Scientist: What surface does this minibinder cover on the DUF7344 domain-containing protein from Natronomonas salina?

Colleague: It lies across helical stretches near the two ends of the target sequence, where leucine, valine and isoleucine side chains sit among charged ones. The structures and binding effects here are all computed and would need confirming by experiment.

Scientist: The target sequence is: MARVDYLDEILHALADQQRRYALYYLQEADDEVDVESLVRQVDAWTTGKPVADLTDDELQPLLVEFRHNHLEALREAGCIEYDERSGVVRYRDPPRILEAVLNVLAPIEHPERN

The starting binder, 76 residues long, is: SAAAERIRRYLDFLTLLSSIVKKAQRENVKITEDDVEEVMKLVIVVYPEGVKEGDSIDTALEKAKRQLREELAALQ

Predicted starting complex, target first:
Amino acid sequence: MARVDYLDEILHALADQQRRYALYYLQEADDEVDVESLVRQVDAWTTGKPVADLTDDELQPLLVEFRHNHLEALREAGCIEYDERSGVVRYRDPPRILEAVLNVLAPIEHPERN
Amino acid sequence: SAAAERIRRYLDFLTLLSSIVKKAQRENVKITEDDVEEVMKLVIVVYPEGVKEGDSIDTALEKAKRQLREELAALQ
Repeated sequence: MARVDYLDEILHALADQQRRYALYYLQEADDEVDVESLVRQVDAWTTGKPVADLTDDELQPLLVEFRHNHLEALREAGCIEYDERSGVVRYRDPPRILEAVLNVLAPIEHPERN
Repeated sequence: SAAAERIRRYLDFLTLLSSIVKKAQRENVKITEDDVEEVMKLVIVVYPEGVKEGDSIDTALEKAKRQLREELAALQ
């Protein structure tokens, strides 16, 4: 029962494309990332539009969704730390199972693999 | 129902994973043995009664997807 609940959190985190894209972006960062930059890049990958096309007005509802949904799911799965006061996200060493799934998925689905 | 939604979510994810593994194999994209072993642990937990440690990842994913389809049908 407890082991199933743990895997459910991992599967929940991975089941959303934007959460997977967020993890890919964070894996490639050398340091902590501000949540706004994260959301802009994830949206650009999701929509296929250049990052520059996203206006500040379009960003706000996406930022709210990330702060209140996606970041919590990633934190509960053990993938990130999020500092709400500074607005920065830091990648943590994820559970090995989660890391392995990303390693399998990314070579095929990562939007920048061209 | 909540149970059916959870099973559908798992089935959708395993279907994605299965298609990506097959595409990686056809395109000769290497997947490390360590990563396969970890992914198999997740697949086994989804369907512990039928997925064996000797199964290939393809076989394990097909068994787990079939089991989830049957469970979903039984709830509807």

Round one is L17Y/D35R/E38D. On the binder's first helix, Leu17 grazes target Val104 and Leu105. On its second, Asp35 forms a salt bridge with target Arg96 and a hydrogen bond with Asn103, while binder Glu38 rests against target Arg96 and Ala100. Does this set strengthen binding?

Colleague: No, predicted binding gets much weaker, and no reliable bound arrangement emerges. Reversing a charge beside target Arg96 could cause repulsion, though any of the three substitutions may contribute. The starting design remains the current lead.

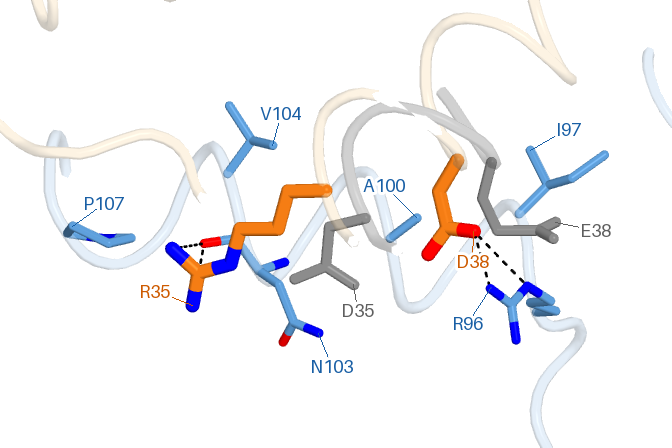
D35R/E38D near target Arg96, Ala100 and Asn103, with old side chains gray, new ones orange and target residues blue. Throughout, dashed lines are the polar contacts of just the one model drawn; the discussion ignores those that don't recur across predictions.

Scientist: Next is Y10R/S19R/V29G. In the binder's first helix, Tyr10 hydrogen-bonds to target Asp8 and touches target Leu11, while Ser19 has no lasting contact. Val29, in the binder's loop, meets target Pro107. Would this compromise the hold?

Colleague: Unlikely; the hold is predicted to tighten, and this becomes the current lead. Arg10 forms a salt bridge with target Asp8, while Arg19 and Gly29 make no stable contact. The binder shifts, bringing its Arg6 against target Asp8 and its Leu16 against target Arg20, but parting its Phe13 from target Leu14. The new charge pair plausibly helps, although the substitutions aren't separated here.

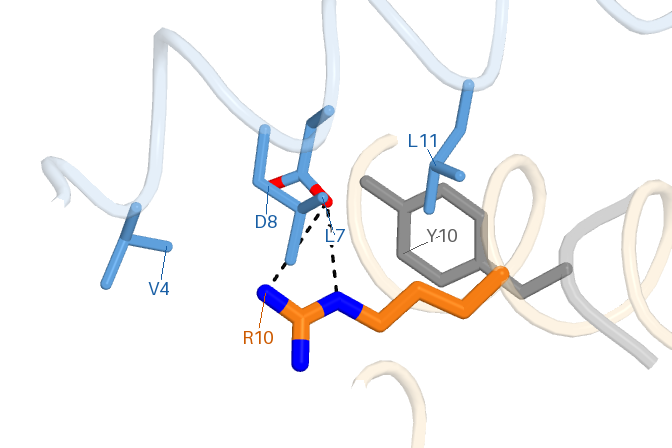
Y10R beside target Leu7, Asp8 and Leu11.

Scientist: Binder Leu42, in the second helix, now sits against target Val101 and Val104. Which direction does binding move with L42I?

Colleague: Sharply downward, in the prediction. Ile42 meets target Ala100 and Val101 instead. Isoleucine branches closer to the backbone, so its shape may suit this hydrophobic patch poorly, even though some contacts appear elsewhere.

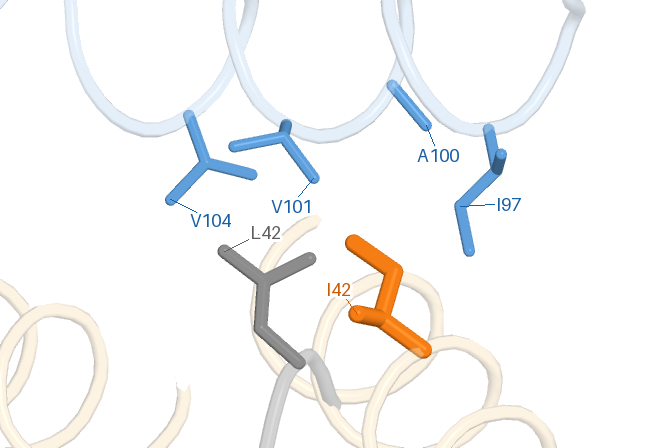
L42I among target Ala100, Val101 and Val104.

Scientist: Binder Arg6 touches target Val4 and Asp8, binder Phe13 lies on target Leu11 and Val101, and Val46 in the binder's second helix also meets Leu11. Is R6K/F13I/V46N an upgrade over the current lead?

Colleague: No, it's a large predicted downgrade, with no dependable placement on the target. Shrinking one hydrophobic side chain and making another polar may undo the packing around target Leu11, but I can't apportion the blame.

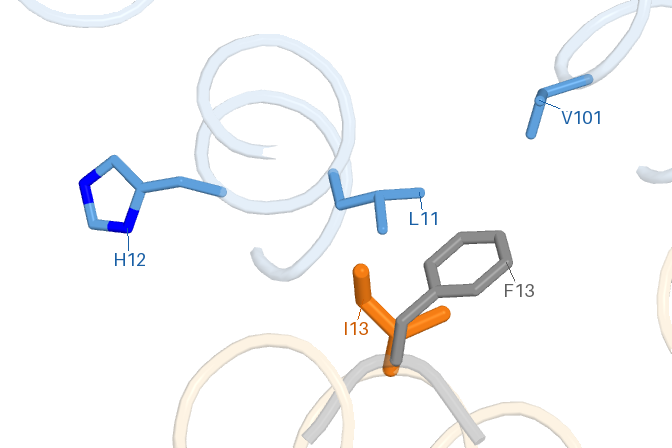
F13I laid onto the earlier design's pose, near target Leu11, His12 and Val101.

Scientist: A24S/K30R/V39M spans the binder's first helix, loop and second helix. Ala24 brushes target Ile108, Lys30 brushes target Asn114, and Val39 just reaches target Val104 and Ile108. Is the variant better, worse or the same?

Colleague: Worse, as modelled. Ser24 settles against target Ile108 and Met39 against target Val104, but Arg30 finds no steady partner and binder Asp35 loses Ile108. Those contacts don't clearly explain the decline.

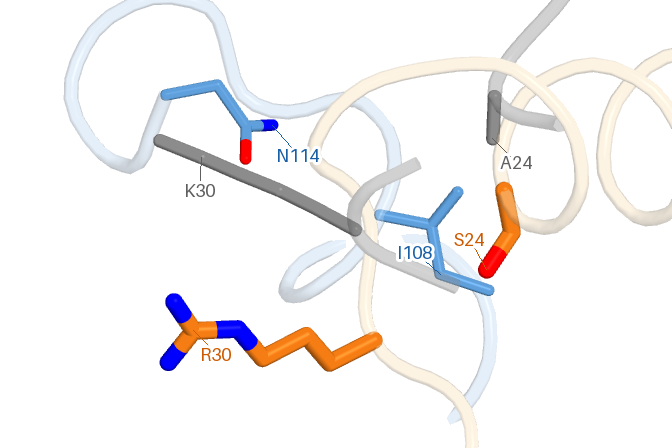
K30R/A24S with target Ile108 and Asn114.

Scientist: Take K30Y alone, at that loop lysine skimming target Asn114. An upgrade or a downgrade?

Colleague: A steep computed downgrade. Tyr30 makes no lasting contact, and binder Ile20 comes away from target Glu109. That is little to account for so large a loss, so the effect may be indirect, through the loop's shape.

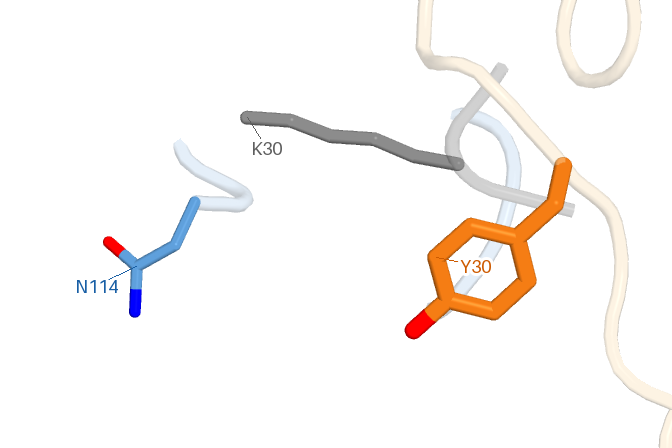
K30Y with target Asn114.

Scientist: Round seven is R6D/L17D/L42I. Binder Arg6 lies against target Val4 and Asp8, Leu17 grazes target Leu105, and Leu42 covers target Val101 and Val104. Does this strengthen binding?

Colleague: No, it is expected to be far weaker. The binder sits differently, and none of the new residues keeps a target contact. L42I is already unfavorable alone. Asp6 could also repel target Asp8, and Asp17 puts a charge beside a nonpolar surface.

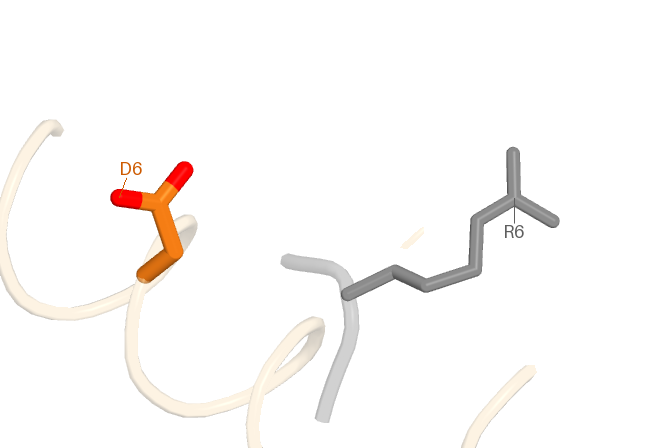
R6D, with the earlier binder laid onto the variant's pose.

Scientist: Would R6I alone compromise the hold, given that arginine's contacts with target Val4 and Asp8?

Colleague: Yes, the predicted hold loosens. Ile6 still touches target Asp8 but no longer reaches Val4. A long, positive side chain probably suits this acidic neighborhood better than a short, nonpolar one.

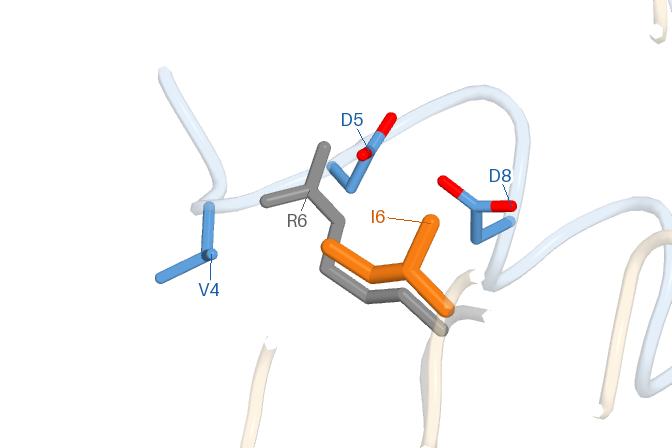
R6I near target Val4, Asp5 and Asp8.

Scientist: In the current lead, binder Asp35 rests on target Ile108. Which way does binding move with D35Q?

Colleague: Upward, by the prediction, so the substitution is carried forward. Gln35 rests on the same isoleucine. With the partner unchanged, my inference is that a longer, neutral side chain is easier to place against a hydrophobic residue than a carboxylate, which is costly to strip of water.

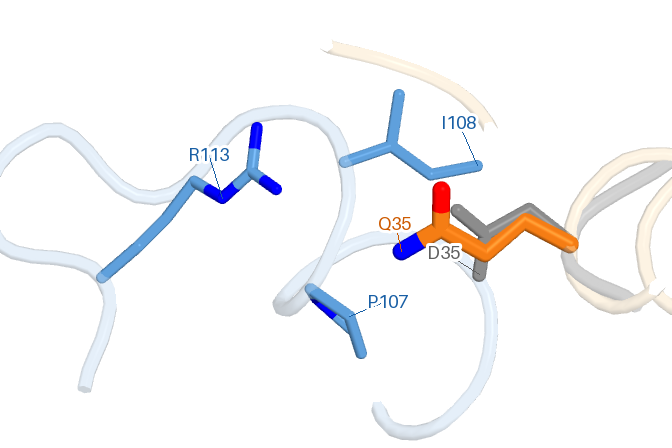
D35Q near target Pro107, Ile108 and Arg113.

Scientist: Binder Arg10 makes that salt bridge with target Asp8. Is R10A an upgrade?

Colleague: No, it's a major computed downgrade. Ala10 has no steady contact, and other links go too: binder Arg9 with target Glu9, binder Leu16 with target Ala15, and binder Ile31 with target Ile108. The Arg10 bridge may help position the whole binder.

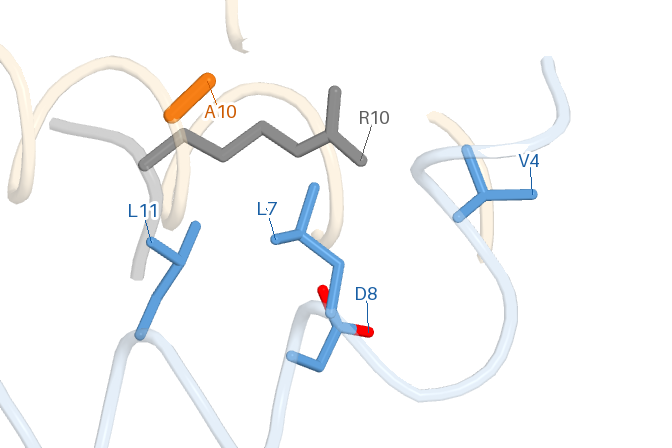
R10A beside target Leu7, Asp8 and Leu11.

Scientist: Its neighbor, binder Arg9, pairs with target Glu9 and touches target Asp8 and His12. Is R9W better, worse or the same?

Colleague: About the same in predicted binding, so the current lead keeps arginine. Trp9 lies against the same residues and hydrogen-bonds to target His12, while binder Leu16 loses target Ala15. The ring's interactions may offset the missing salt bridge.

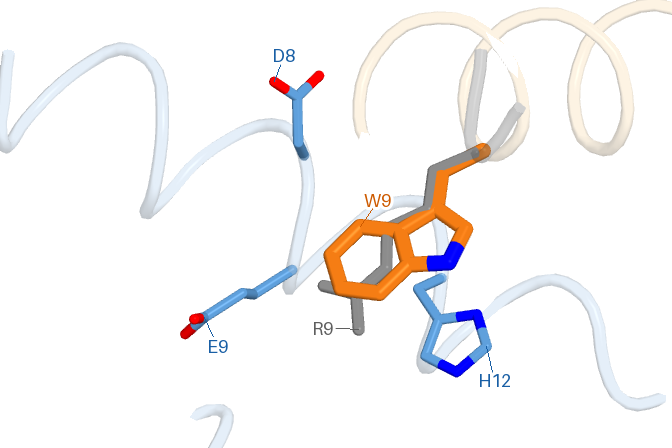
R9W with target Asp8, Glu9 and His12.

Scientist: Binder Phe13 spans target Leu11 and Val101. Is F13A an upgrade or a downgrade?

Colleague: A severe predicted downgrade, leaving no trustworthy bound structure. The ring contacts both parts of the site, and alanine's methyl group is presumably too small to bridge them.

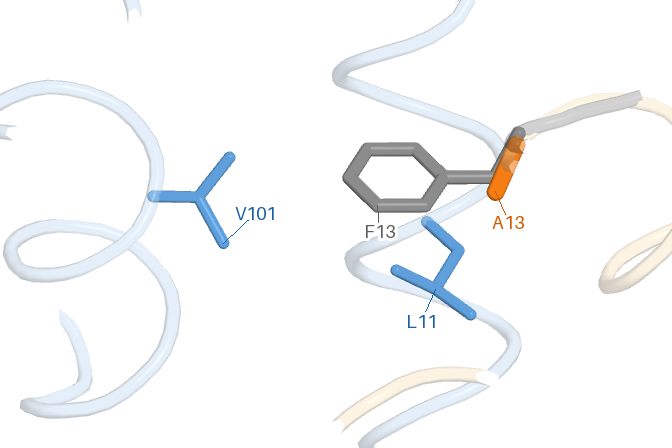
F13A laid onto the earlier design's pose, near target Leu11 and Val101.

Scientist: Now R10K/L17Y/E38A. Binder Arg10 pairs with target Asp8, Leu17 lightly meets target Leu105, and Glu38 leans on target Val104. Does this strengthen binding?

Colleague: No, modelled binding is much weaker, and the binder's placement becomes uncertain. Lysine keeps the charge but changes the geometry, tyrosine adds bulk, and alanine shortens a contacting side chain. Both variants containing L17Y fare badly, but neither isolates it.

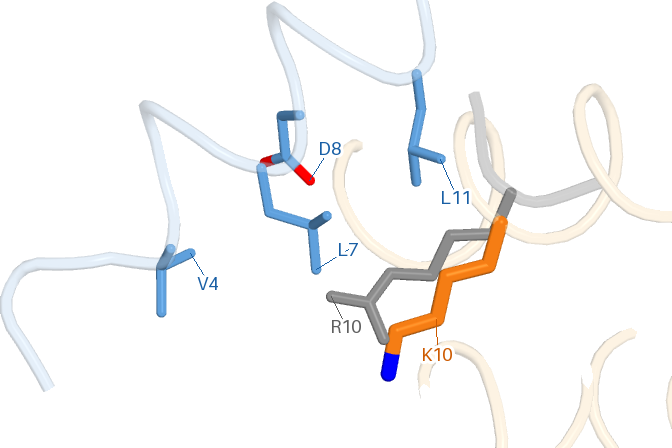
R10K beside target Leu7, Asp8 and Leu11.

Scientist: Binder Leu16, in the first helix, presses against target Ala15 and Arg20. Would L16A compromise the hold?

Colleague: Unlikely; the computed hold tightens, and this becomes the current lead. Ala16 keeps only target Ala15, but binder Phe13 regains target Leu14, and binder Leu17 now sits fully against target Leu105. The smaller side chain may let the helix settle closer.

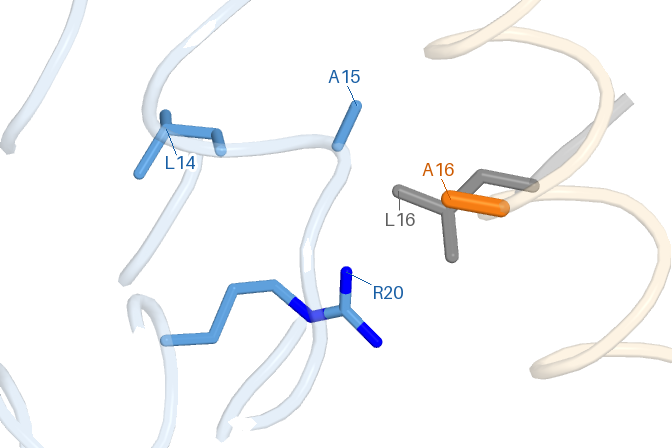
L16A near target Leu14, Ala15 and Arg20.

Scientist: With binder Leu17 seated on target Leu105, where does L17D take binding?

Colleague: Far downward, the prediction says. Asp17 has no stable contact, and the binder adopts another orientation. Burying a charge against leucine is probably too costly.

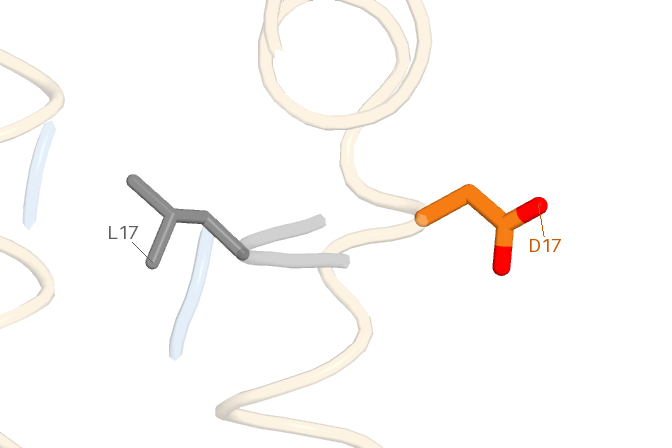
L17D, with the earlier binder laid onto the variant's pose.

Scientist: Binder Ile20 touches target Leu105, Ile108 and Glu109, binder Ala24 grazes target Ile108, and binder Glu38 meets target Val104. Is I20R/A24N/E38D an upgrade?

Colleague: No, it's a large predicted downgrade. Binder Arg20 gains a salt bridge to target Glu109, both it and Asn24 hydrogen-bond to the target backbone, and Asp38 keeps target Val104. However, the new arginine lies near the target's own Arg20, binder Leu17 loses target Leu105, and binder Ile31 loses target Ile108. Repulsion and lost hydrophobic packing may outweigh the polar gains.

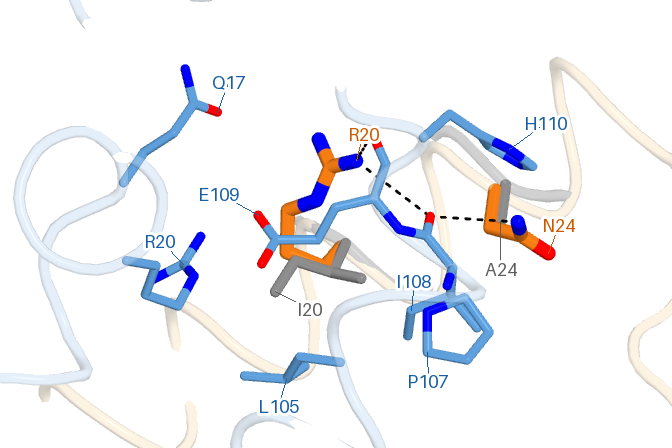
I20R/A24N near target Arg20, Leu105, Ile108 and Glu109.

Scientist: Which design comes out best overall?

Colleague: The one carrying Y10R/L16A/S19R/V29G/D35Q. It is predicted to bind far better than the start, with a confidently modelled interface.

Its sequence is: SAAAERIRRRLDFLTALSRIVKKAQRENGKITEDQVEEVMKLVIVVYPEGVKEGDSIDTALEKAKRQLREELAALQ

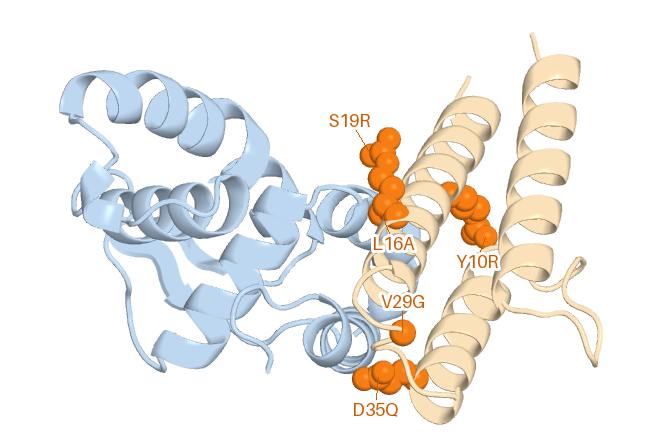
The final complex, with the target pale blue, the binder pale orange and side chains that differ from the start as orange spheres.

Scientist: So what does this target want from a binder?

Colleague: The predictions favor a hydrophobic center: binder Phe13 across target Leu11, Leu14 and Val101, binder Leu17 and Ile20 against target Leu105, and leucine rather than isoleucine at binder position 42, over target Val101 and Val104. Around that center, they favor arginines at binder positions 6 and 10 near target Asp8, a small residue at 16, and neutral glutamine at 35 against target Ile108. Binder position 9 accepts arginine or tryptophan.

They argue against shrinking binder Phe13, putting tyrosine at loop position 30, or bringing charge into the hydrophobic center, even where new hydrogen bonds come with it.